# Reshaping a minibinder against an archaeal adenine methyltransferase

The target is an adenine methyltransferase from an archaeon, possibly a single domain of the protein: MGHTKHKAMLTSLNQDWRTPKRIYEELNKEFKFKFDPCPSNAKFNGLEIEWKKSNYCNPPYTTKIQNAFVKKAWEESRKGKLCVLLLPVRTSSKRWQKYILPYATEIRFLAGRLKFNDGTGGSTFCSAVVIFDGKKK

The starting design is a minibinder of 91 residues: MIKLKNIKFIPADKIDPKVEAYVYDPEIGKKIKAEPKADPSLIFAANLLQELKDIKDSKDPEEIKKVKELILKVVKDPELRERFKKEIEKY

Here is the predicted structure of the unmutated complex.
């Protein structure tokens, strides 16, 4: 597992890549998150610890780290936990083919492209809220 | 495979006022800027079509197939589905 690489992640240092405020507030109202396993400037490795009952995860935009956090979120959901992620829609990727498409309880596609702080316009991909709800399996 | 009933769409105006959204117009053959009340599933179909264009040179036909399948799953109008089906055959 790429544990040491999550400390150098671009999205943990770039606040413009954070969850849109409106979406986070509505999700938190609905799910009452207790844990963020991948916060900005994390001082722990979210892949190596047990998550809480209700979790929100916006992992950095690197393939290896997104694959690892999606796998971890699925594993925690198999223990009965709620895990909600914000991810780019990349349906050909390992994380989408192996975990999200087969096992997500719900996917909420965000209609539109989130803007990057580099001034180039919207992202190449739209984003999705991916829900692994261990109590609905 | 996730079931269609468990796929939801969040419209652009509920995300952020500055979010840019596009629909694909099969009659014109290109993306156009979405009106604020545009069908979110068509906005997503346009973005999935862009994913397909981005991976068109992939040597893995399963990647291409899965994107095509999702496009057809999210476009519910039968006439539009046939037009999207024709467009994605180019890849």
């Amino acid at each position: 597992m790429g544990h040491t690489k999550h400390k150098a992640m671009l999205t943990s240092l770039n606040q413009d890549w954070r969850t849109p405020k409106r979406i986070y507030e509505e999700l938190n109202k609905e799910f009452k998150f207790k844990f963020d396993p991948c916060p900005s400037n994390a001082k722990f490795n979210g892949l190596e610890i047990e998550w809480k009952k209700s979790n929100y995860c916006n992992p950095p935009y690197t393939t290896k780290i997104q694959n690892a956090f999606v796998k971890k979120a699925w594993e925690e959901s198999r223990k009965g936990k709620l895990c909600v992620l914000l991810l780019p829609v990349r349906t050909s990727s390992k994380r989408w083919q192996k975990y999200i498409l087969p096992y997500a309880t719900e996917i909420r596609f965000l209609a539109g492209r989130l803007k990057f702080n580099d001034g180039t316009g919207g992202s190449t991909f739209c984003s999705a809220v991916v829900i692994f709800d261990g109590k609905k399996k | 495979m996730i079931k269609l009933k468990n796929i939801k769409f969040i419209p652009a105006d509920k995300i952020d006022p500055k979010v840019e959204a596009y629909v694909y117009d099969p009659e014109i053959g290109k993306k156009i800027k979405a009106e604020p009340k545009a069908d979110p599933s068509l906005i997503f179909a346009a973005n999935l079509l862009q994913e397909l264009k981005d991976i068109k040179d992939s040597k893995d036909p399963e990647e291409i197939k899965k994107v095509k399948e999702l496009i057809l799953k999210v476009v519910k109008d039968p006439e539009l589905r046939e037009r999207f089906k024709k467009e994605i055959e180019k890849y």

All structures and outcomes here are computed, so any statement about binding is a prediction and has not been measured.

The site centres on a target strand running from Thr105 to Ala111. The binder's first strand lies beside it, joined by backbone hydrogen bonds, and binder residues 19 and 20 meet the target loop that follows, around Arg113. The binder's first helix faces target Phe109, Cys126 and the loop from Val89 to Ser93, while its second helix reaches that loop and target Gln97.

Every mutation is in the binder. Each trial is built on and compared with the reference, meaning the best design so far, which is initially the starting design.

## Trial 1: Positions 6 and 51

With isoleucine in place of Asn6 and valine in place of Glu51, the modelled interface deteriorates sharply. In the reference, Asn6 sits in a loop against target Thr105 and forms a backbone hydrogen bond with target Ile107. Glu51, on the first helix, lies against target Arg90 and hydrogen-bonds to the side chain and backbone of target Thr91.

The variant cannot be placed reliably on the target. Valine has no polar group to replace the glutamate's bonds, which is a plausible cause, though the mutation at position 6 may contribute.

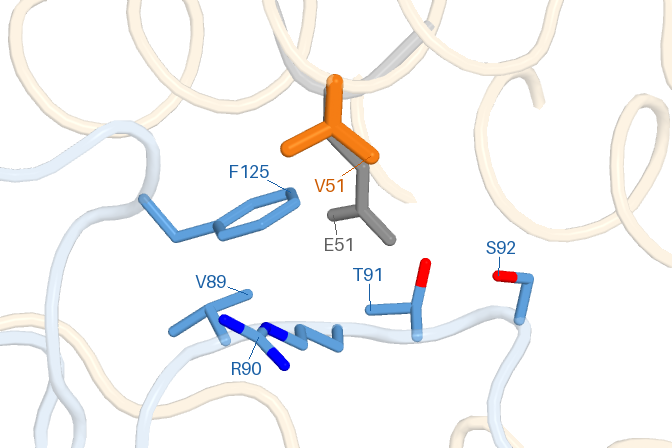
Valine in place of Glu51, overlaid on the earlier pose near target Arg90, Thr91 and Ser92, with the old side chain gray, the new one orange and target residues blue. Only one of the repeated predictions is pictured each time, with dashes for its possible hydrogen bonds; only those that persist from model to model count as bonds in the text.

## Trial 2: Positions 12 and 48

Leucine in place of Ala12 and aspartate in place of Leu48 cause a large deterioration in the modelled interface. Loop residue Ala12 only grazes target Ala111 in the reference, and Leu48 on the first helix only grazes target Val89. Yet the variant has no dependable binding pose.

Such light contacts do not explain the loss. Leucine may need more room than is available, or aspartate may bring a charge into surroundings that prefer hydrocarbon.

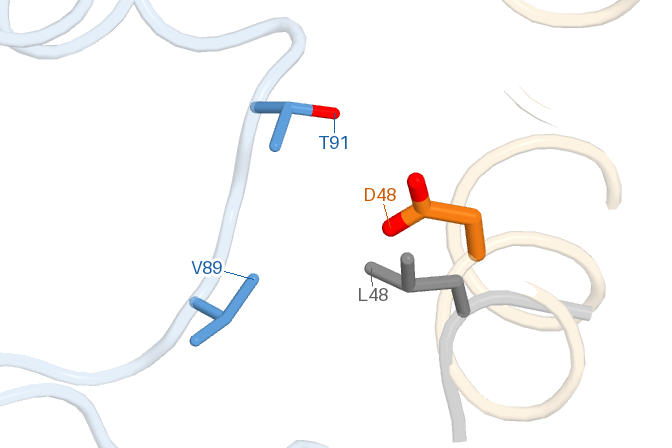
Aspartate in place of Leu48, overlaid on the earlier pose beside target Val89 and Thr91.

## Trial 3: Positions 11 and 51

Serine goes in place of Pro11 and leucine in place of Glu51, and the modelled interface deteriorates severely. Pro11, in the first strand, has only marginal contact with target Ala111, whereas Glu51 is bonded to target Thr91. Again the pose becomes uncertain.

Leucine is nearer to glutamate in size than valine is, but it is equally unable to accept a hydrogen bond. A repeated failure with a different companion mutation strengthens the suspicion that position 51 needs its polar tip.

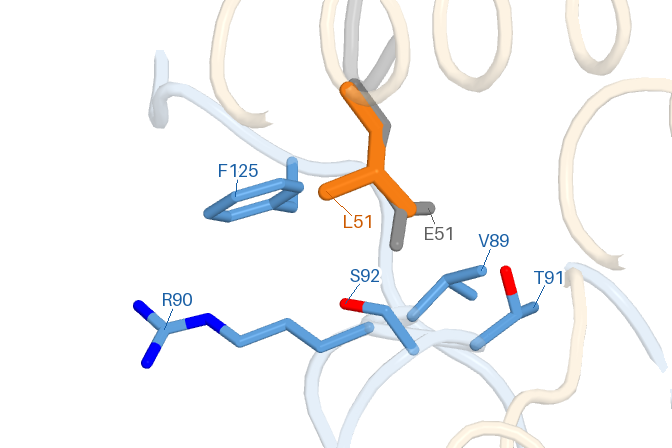
Leucine in place of Glu51, overlaid on the earlier pose near target Arg90, Thr91 and Ser92.

## Trial 4: Positions 19 and 50

With alanine in place of Val19 and glutamate in place of Gln50, the modelled interface improves. Val19, in a loop, rests on target Gly112 and Arg113, while the smaller alanine just brushes Arg113. Position 50, on the first helix, is at the fringe of that arginine before and after. Elsewhere, binder Asp54 gains a salt bridge to target Arg90.

Added negative charge may suit a surface bearing these arginines, and alanine may let the loop settle differently, but neither effect is isolated. Both mutations enter the reference.

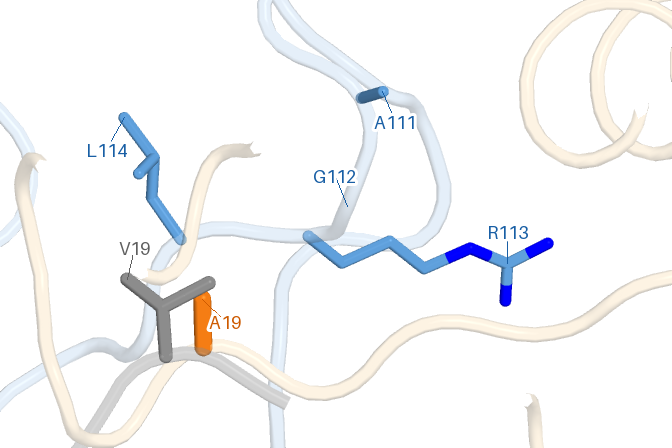
Alanine in place of Val19, beside target Gly112 and Arg113.

## Trial 5: Positions 7 and 20

The pair of leucine in place of Ile7 and isoleucine in place of Glu20 makes the modelled interface deteriorate greatly. In the first strand, position 7 trades contact with target Ile107 for contact with target Phe109. In the second strand, Glu20 has a backbone hydrogen bond to target Arg113 and a salt bridge to target Lys115, whereas isoleucine holds no lasting contact.

Position 20 is the likelier culprit. A hydrocarbon cannot pair with lysine's charge, and the backbone bond disappears along with the salt bridge.

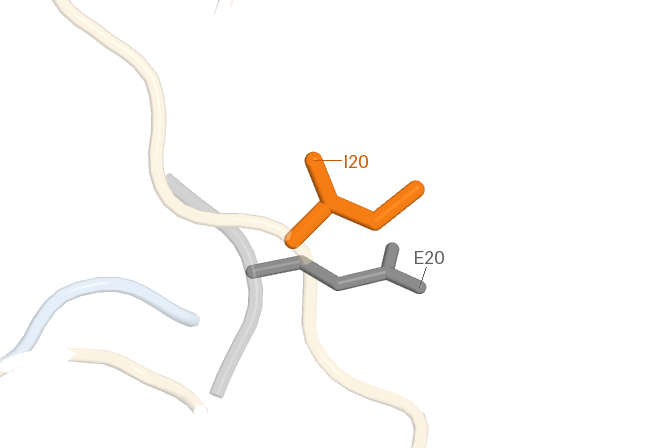
Isoleucine in place of Glu20, with the old binder overlaid on the new pose and no target residue near enough to draw.

## Trial 6: Positions 12 and 67

With arginine in place of Ala12 and alanine in place of Val67, the modelled interface suffers a large deterioration. In the current reference, Ala12 forms a backbone hydrogen bond with target Ala111, but arginine keeps only a faint contact. On the second helix, Val67 sits against target Ser92, which alanine scarcely reaches.

Binder Glu51 also loses its bond to the backbone of target Ser92, although binder Ile15 gains contact with target Ala111. The binder seems to loosen at both mutated sites, so the blame cannot be divided.

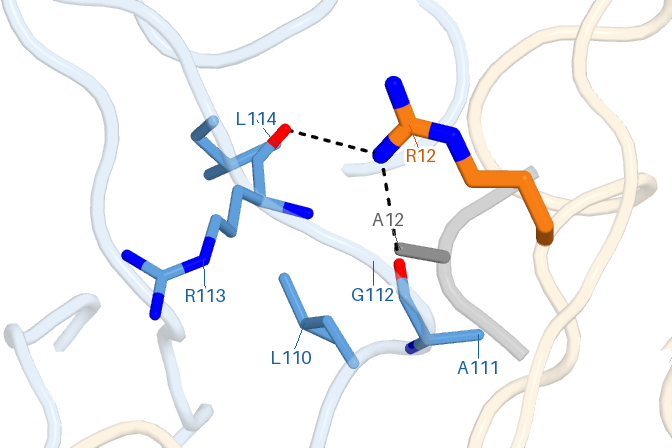
Arginine in place of Ala12, near target Ala111, Gly112 and Arg113.

## Trial 7: Positions 2 and 51

Threonine in place of Ile2, together with aspartate in place of Glu51, brings a steep deterioration of the modelled interface. Ile2, near the chain's start, makes a hydrophobic contact with target Leu101. Glu51 in this reference hydrogen-bonds to the side chains and backbones of target Thr91 and Ser92. No trustworthy pose emerges for the variant.

Aspartate keeps the charge but is one carbon shorter, so reach may matter as well as chemistry. The smaller, more polar threonine could also weaken the contact with target Leu101.

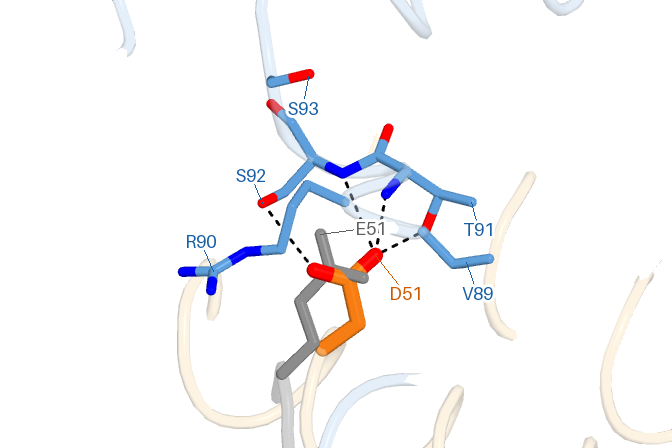
Aspartate in place of Glu51, near target Arg90, Thr91 and Ser92.

## Trial 8: Positions 10 and 19

When glutamate stands in place of Ile10 and aspartate in place of Ala19, the modelled interface deteriorates sharply. Ile10 lies against target Arg108 and Leu110, and its backbone bonds to target Phe109 and Ala111. Glutamate loses that packing and those bonds. Asp19 remains peripheral, and binder Ile15 comes away from target Ile23 and Leu110.

Nearby arginines evidently do not guarantee that an acid will help. Isoleucine favors strand geometry and covers nonpolar surface, which probably matters more at position 10.

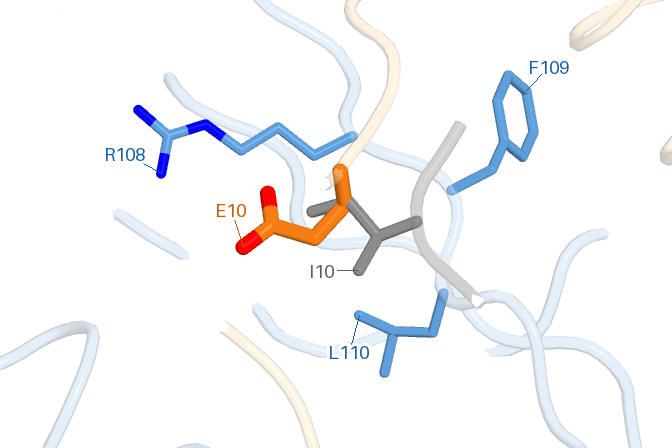
Glutamate in place of Ile10, beside target Arg108, Phe109 and Leu110.

## Trial 9: Positions 9 and 11

With tyrosine in place of Phe9 and phenylalanine in place of Pro11, the modelled interface deteriorates. Both lie in the first strand. Tyrosine keeps the contact with target Phe109 and adds one with target Ala111, while the new ring at position 11 hardly engages that alanine, much like the proline.

Binder Ile15 loses target Leu110, and binder Ile55 gains target Arg90. These mixed changes leave the cause unclear, but the added bulk brings no net benefit.

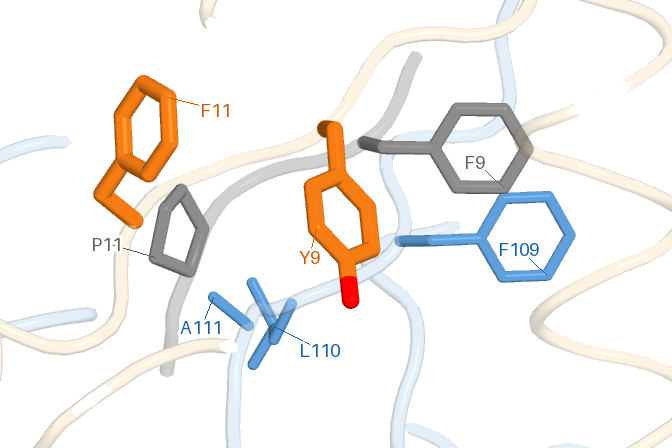
Tyrosine in place of Phe9 and phenylalanine in place of Pro11, near target Phe109, Leu110 and Ala111.

## Trial 10: Positions 7 and 47

Leucine in place of Ile7 is now combined with lysine in place of Asn47, and the modelled interface deteriorates greatly. Position 7 again moves from target Ile107 to Phe109. Asn47, on the first helix, hydrogen-bonds to the backbone of target Cys126. Lysine touches target Val89 and Cys126 but loses that bond and brings positive charge close to target Arg90.

The salt bridge from binder Asp54 to that arginine vanishes, as does the bond from binder Glu51 to the backbone of target Ser92. Charge repulsion is a reasonable explanation, though it is not tested alone.

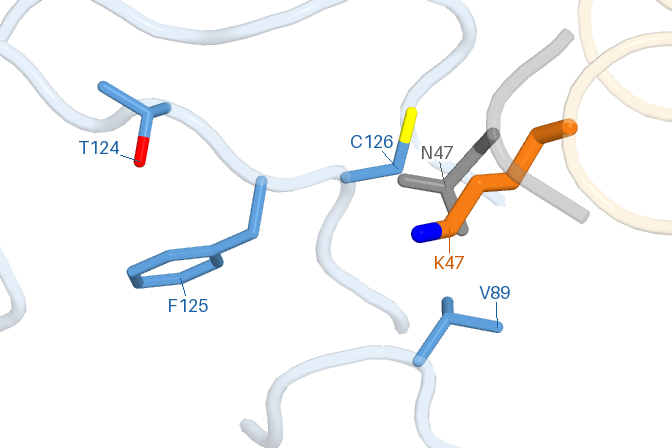
Lysine in place of Asn47, near target Val89, Phe125 and Cys126.

## Trial 11: Positions 18 and 40

A large deterioration of the modelled interface follows from arginine in place of Lys18 and glutamate in place of Pro40. Loop residue Lys18 lies against target Lys115, and arginine mostly withdraws from it. Pro40, early in the first helix, lightly touches target Phe109 and Ala111, while glutamate has no persistent contact.

Binder Tyr22 even gains hydrogen bonds to target Gly112 and Arg113, so the contacts account poorly for the size of the decline. Proline may help set the start of the helix.

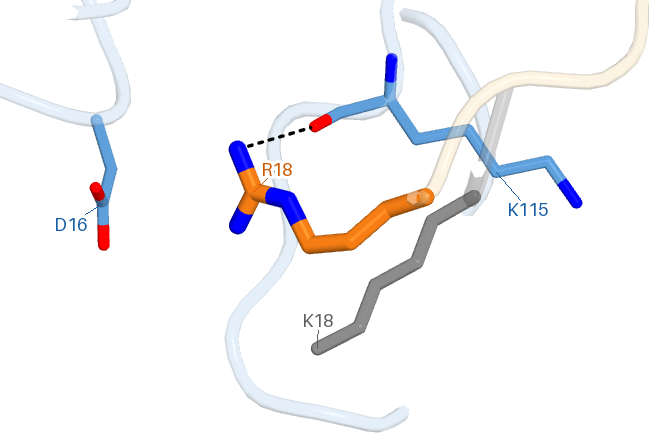
Arginine in place of Lys18, near target Asp16 and Lys115.

## Trial 12: Positions 44 and 51

With histidine in place of both Phe44 and Glu51, the modelled interface deteriorates severely. Phe44, on the first helix, meets target Phe109 in the reference, and Glu51 holds target Thr91 and Ser92. The variant finds no reliable position.

Histidine is more polar than phenylalanine and lacks glutamate's negative charge, so it may suit neither site. Valine, leucine, aspartate and histidine at position 51 have now all accompanied an uncertain pose, though always alongside another mutation.

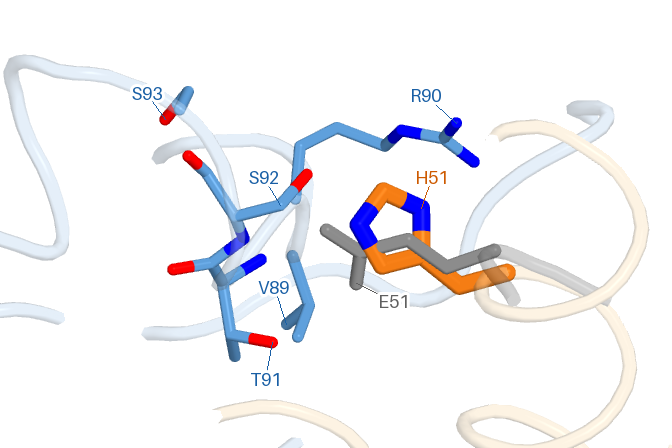
Histidine in place of Glu51, overlaid on the earlier pose near target Arg90, Thr91 and Ser92.

## Trial 13: Positions 15 and 47

Given proline in place of Ile15 and serine in place of Asn47, the modelled interface deteriorates. Ile15 reaches from its loop to target Ile23 and Leu110, whereas proline only skims target Arg22. Serine gives up the bond and contact with target Cys126 and meets target Phe109 instead.

The whole binder shifts. Its Asp54 takes up a bond to the backbone of target Cys126, and its Glu51 loses the one to the backbone of target Ser92. Both new side chains may be too short to maintain the earlier arrangement.

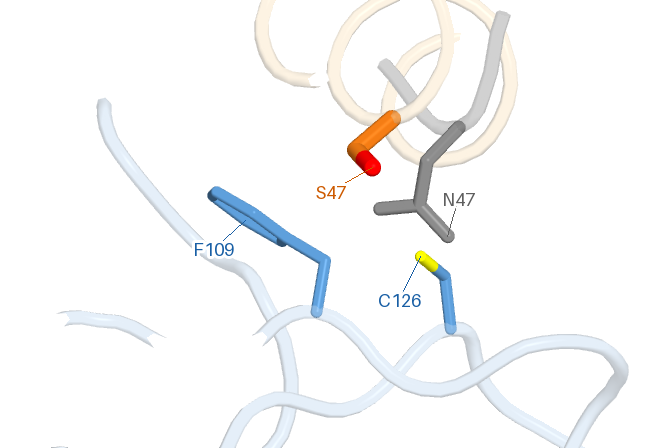
Serine in place of Asn47, with the old binder overlaid on the new pose, near target Phe109 and Cys126.

## Trial 14: Positions 12 and 17

The modelled interface, with valine in place of Ala12 and alanine in place of Pro17, deteriorates. Valine loses the backbone bond to target Ala111, as arginine did. Pro17 rests on target Arg22, a contact alanine does not sustain, and binder Ile15 parts from target Ile23.

Every larger residue tried at position 12 has been part of a poorer design, suggesting that this loop benefits from a small side chain there. Losing proline's rigidity may also contribute.

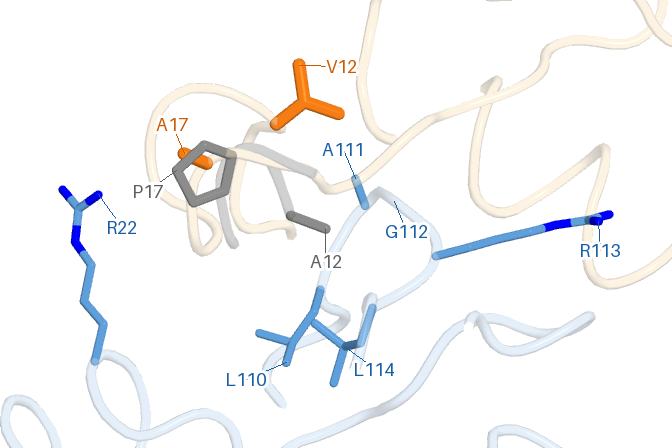
Valine in place of Ala12 and alanine in place of Pro17, near target Arg22, Ala111 and Gly112.

## Trial 15: Positions 44 and 47

With isoleucine in place of Phe44 and glutamine in place of Asn47, the modelled interface improves. Where phenylalanine meets target Phe109, isoleucine also reaches target Ala111 and Cys126. Glutamine lacks asparagine's backbone bond here but lies against both target Phe125 and Cys126.

Binder Leu4 gains contacts along the target strand, while binder Leu48 and Glu51 lose some hold on the loop around target Thr91. A branched hydrocarbon and a longer neutral amide may together fit this patch more closely. Both are carried forward into the reference.

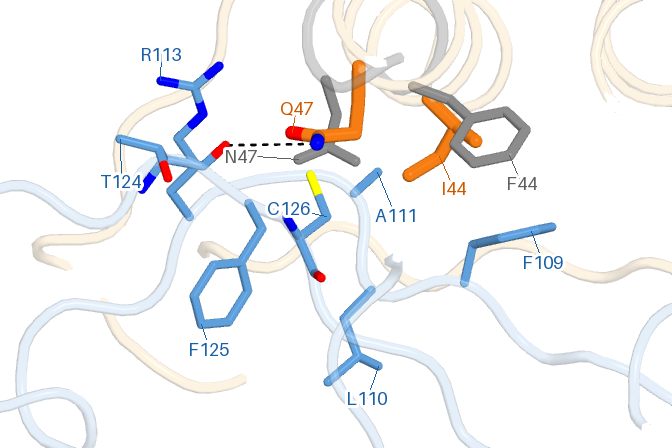
Isoleucine in place of Phe44 and glutamine in place of Asn47, near target Phe109, Ala111, Phe125 and Cys126.

## Trial 16: Positions 7 and 48

Leucine in place of Ile7, paired with isoleucine in place of Leu48, improves the modelled interface. Ile7 in this reference touches target Phe109, and leucine spans both Phe109 and Ile107. Position 48 goes from a glancing contact to packing against target Thr91. The start of the chain also rearranges: binder Met1 and Ile2 gain contacts around target Leu101 and Ala104 as Leu4 lets go.

Both swaps preserve hydrophobicity and change only branching. Leu7 appeared in the poorer designs of trials 5 and 10, so its companions or the earlier background were probably responsible there. This variant becomes the reference.

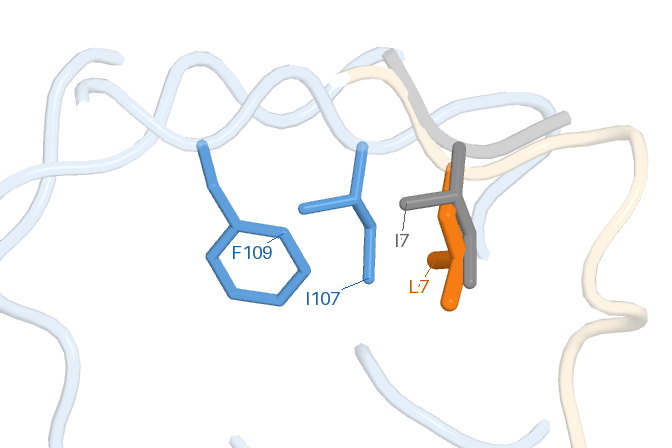
Leucine in place of Ile7, beside target Ile107 and Phe109.

## Trial 17: Positions 2 and 59

Putting glutamine in place of Ile2 and tyrosine in place of Lys59 makes the modelled interface deteriorate. Ile2 now forms a backbone bond with target Leu101 and lies against target Ala104, Glu106 and Ile107. Lys59, in the loop between the helices, touches target Ser92. Neither replacement stays in contact, and a new salt bridge from binder Lys8 to target Glu106 does not compensate.

Together with the threonine of trial 7, this hints that position 2 prefers a hydrophobic residue.

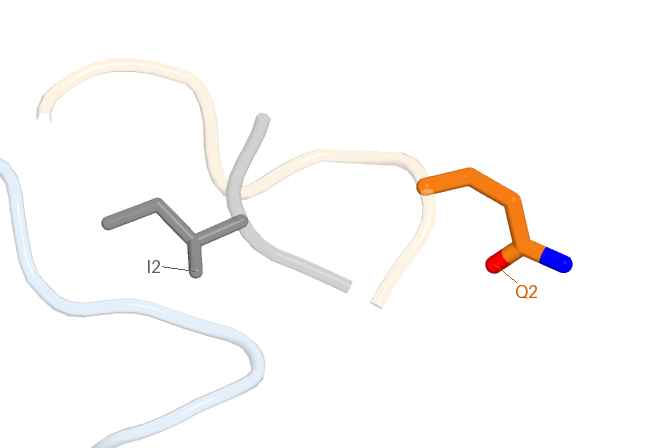
Glutamine in place of Ile2, with the old binder overlaid on the new pose and no target residue near enough to draw.

## Trial 18: Positions 20 and 66

With aspartate in place of Glu20 and methionine in place of Lys66, the modelled interface is essentially unchanged. Aspartate keeps the backbone bond to target Arg113 and the salt bridge to target Lys115, unlike the isoleucine of trial 5. Charge therefore seems more important than length here.

On the second helix, methionine retains lysine's contact with target Gln97 and adds target Leu101 and Pro102. Packing lost at binder Leu7, Lys8 and Ile10 may offset that gain. Neither mutation is kept.

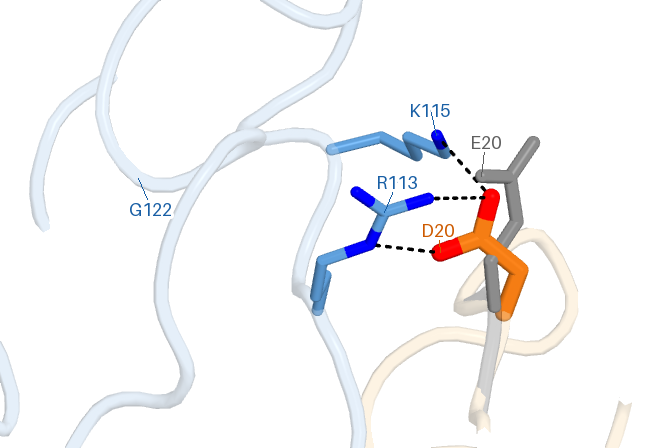
Aspartate in place of Glu20, near target Arg113 and Lys115.

## The resulting design

The best design overall comes from trial 16 and carries Leu7, Ala19, Ile44, Gln47, Ile48 and Glu50. Its modelled interface is greatly improved over the start, and its pose is predicted with confidence. In that model, Glu50 forms a salt bridge with target Arg113, and Gln47 hydrogen-bonds to the backbone of target Cys126.

The final sequence is: MIKLKNLKFIPADKIDPKAEAYVYDPEIGKKIKAEPKADPSLIIAAQILEELKDIKDSKDPEEIKKVKELILKVVKDPELRERFKKEIEKY

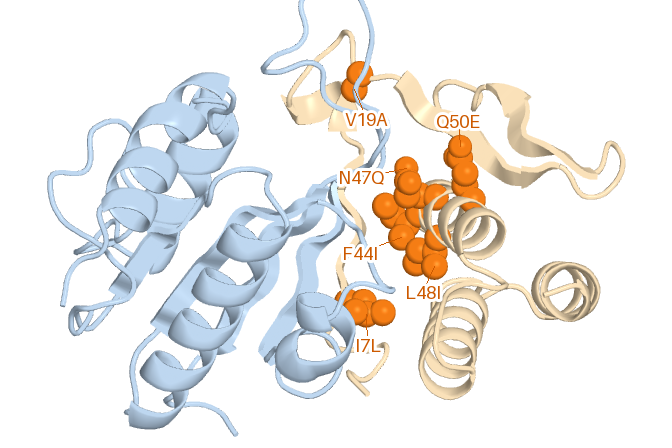
The final complex, with the target pale blue, the binder pale orange and the side chains that differ from the start shown as orange spheres.

## What this target wants from a binder

Since mutations came in pairs, preferences at single positions remain inferences. The predictions favor a binder strand paired with the target's Ile107 to Ala111, with hydrophobic side chains at binder positions 7, 9 and 10. Isoleucine at 2 and 15 supports either end, and a small alanine at 12 accompanies a further backbone bond.

On the first helix, they favor branched hydrophobic residues at 44 and 48, facing target Phe109 and Thr91, and a neutral amide at 47 against target Phe125 and Cys126. Glutamate at 51 appears to anchor the loop at target Thr91 and Ser92. Acids also fit at 50, near target Arg113, and at 20, where either aspartate or glutamate pairs with target Lys115.

The predictions argue against replacing Glu51, even with aspartate, and against positive charge at 47, acids at 10 or 48, polar residues at 2, bulk at 12 and loss of the acid at 20. They favor modest changes of shape and charge that leave these anchors in place.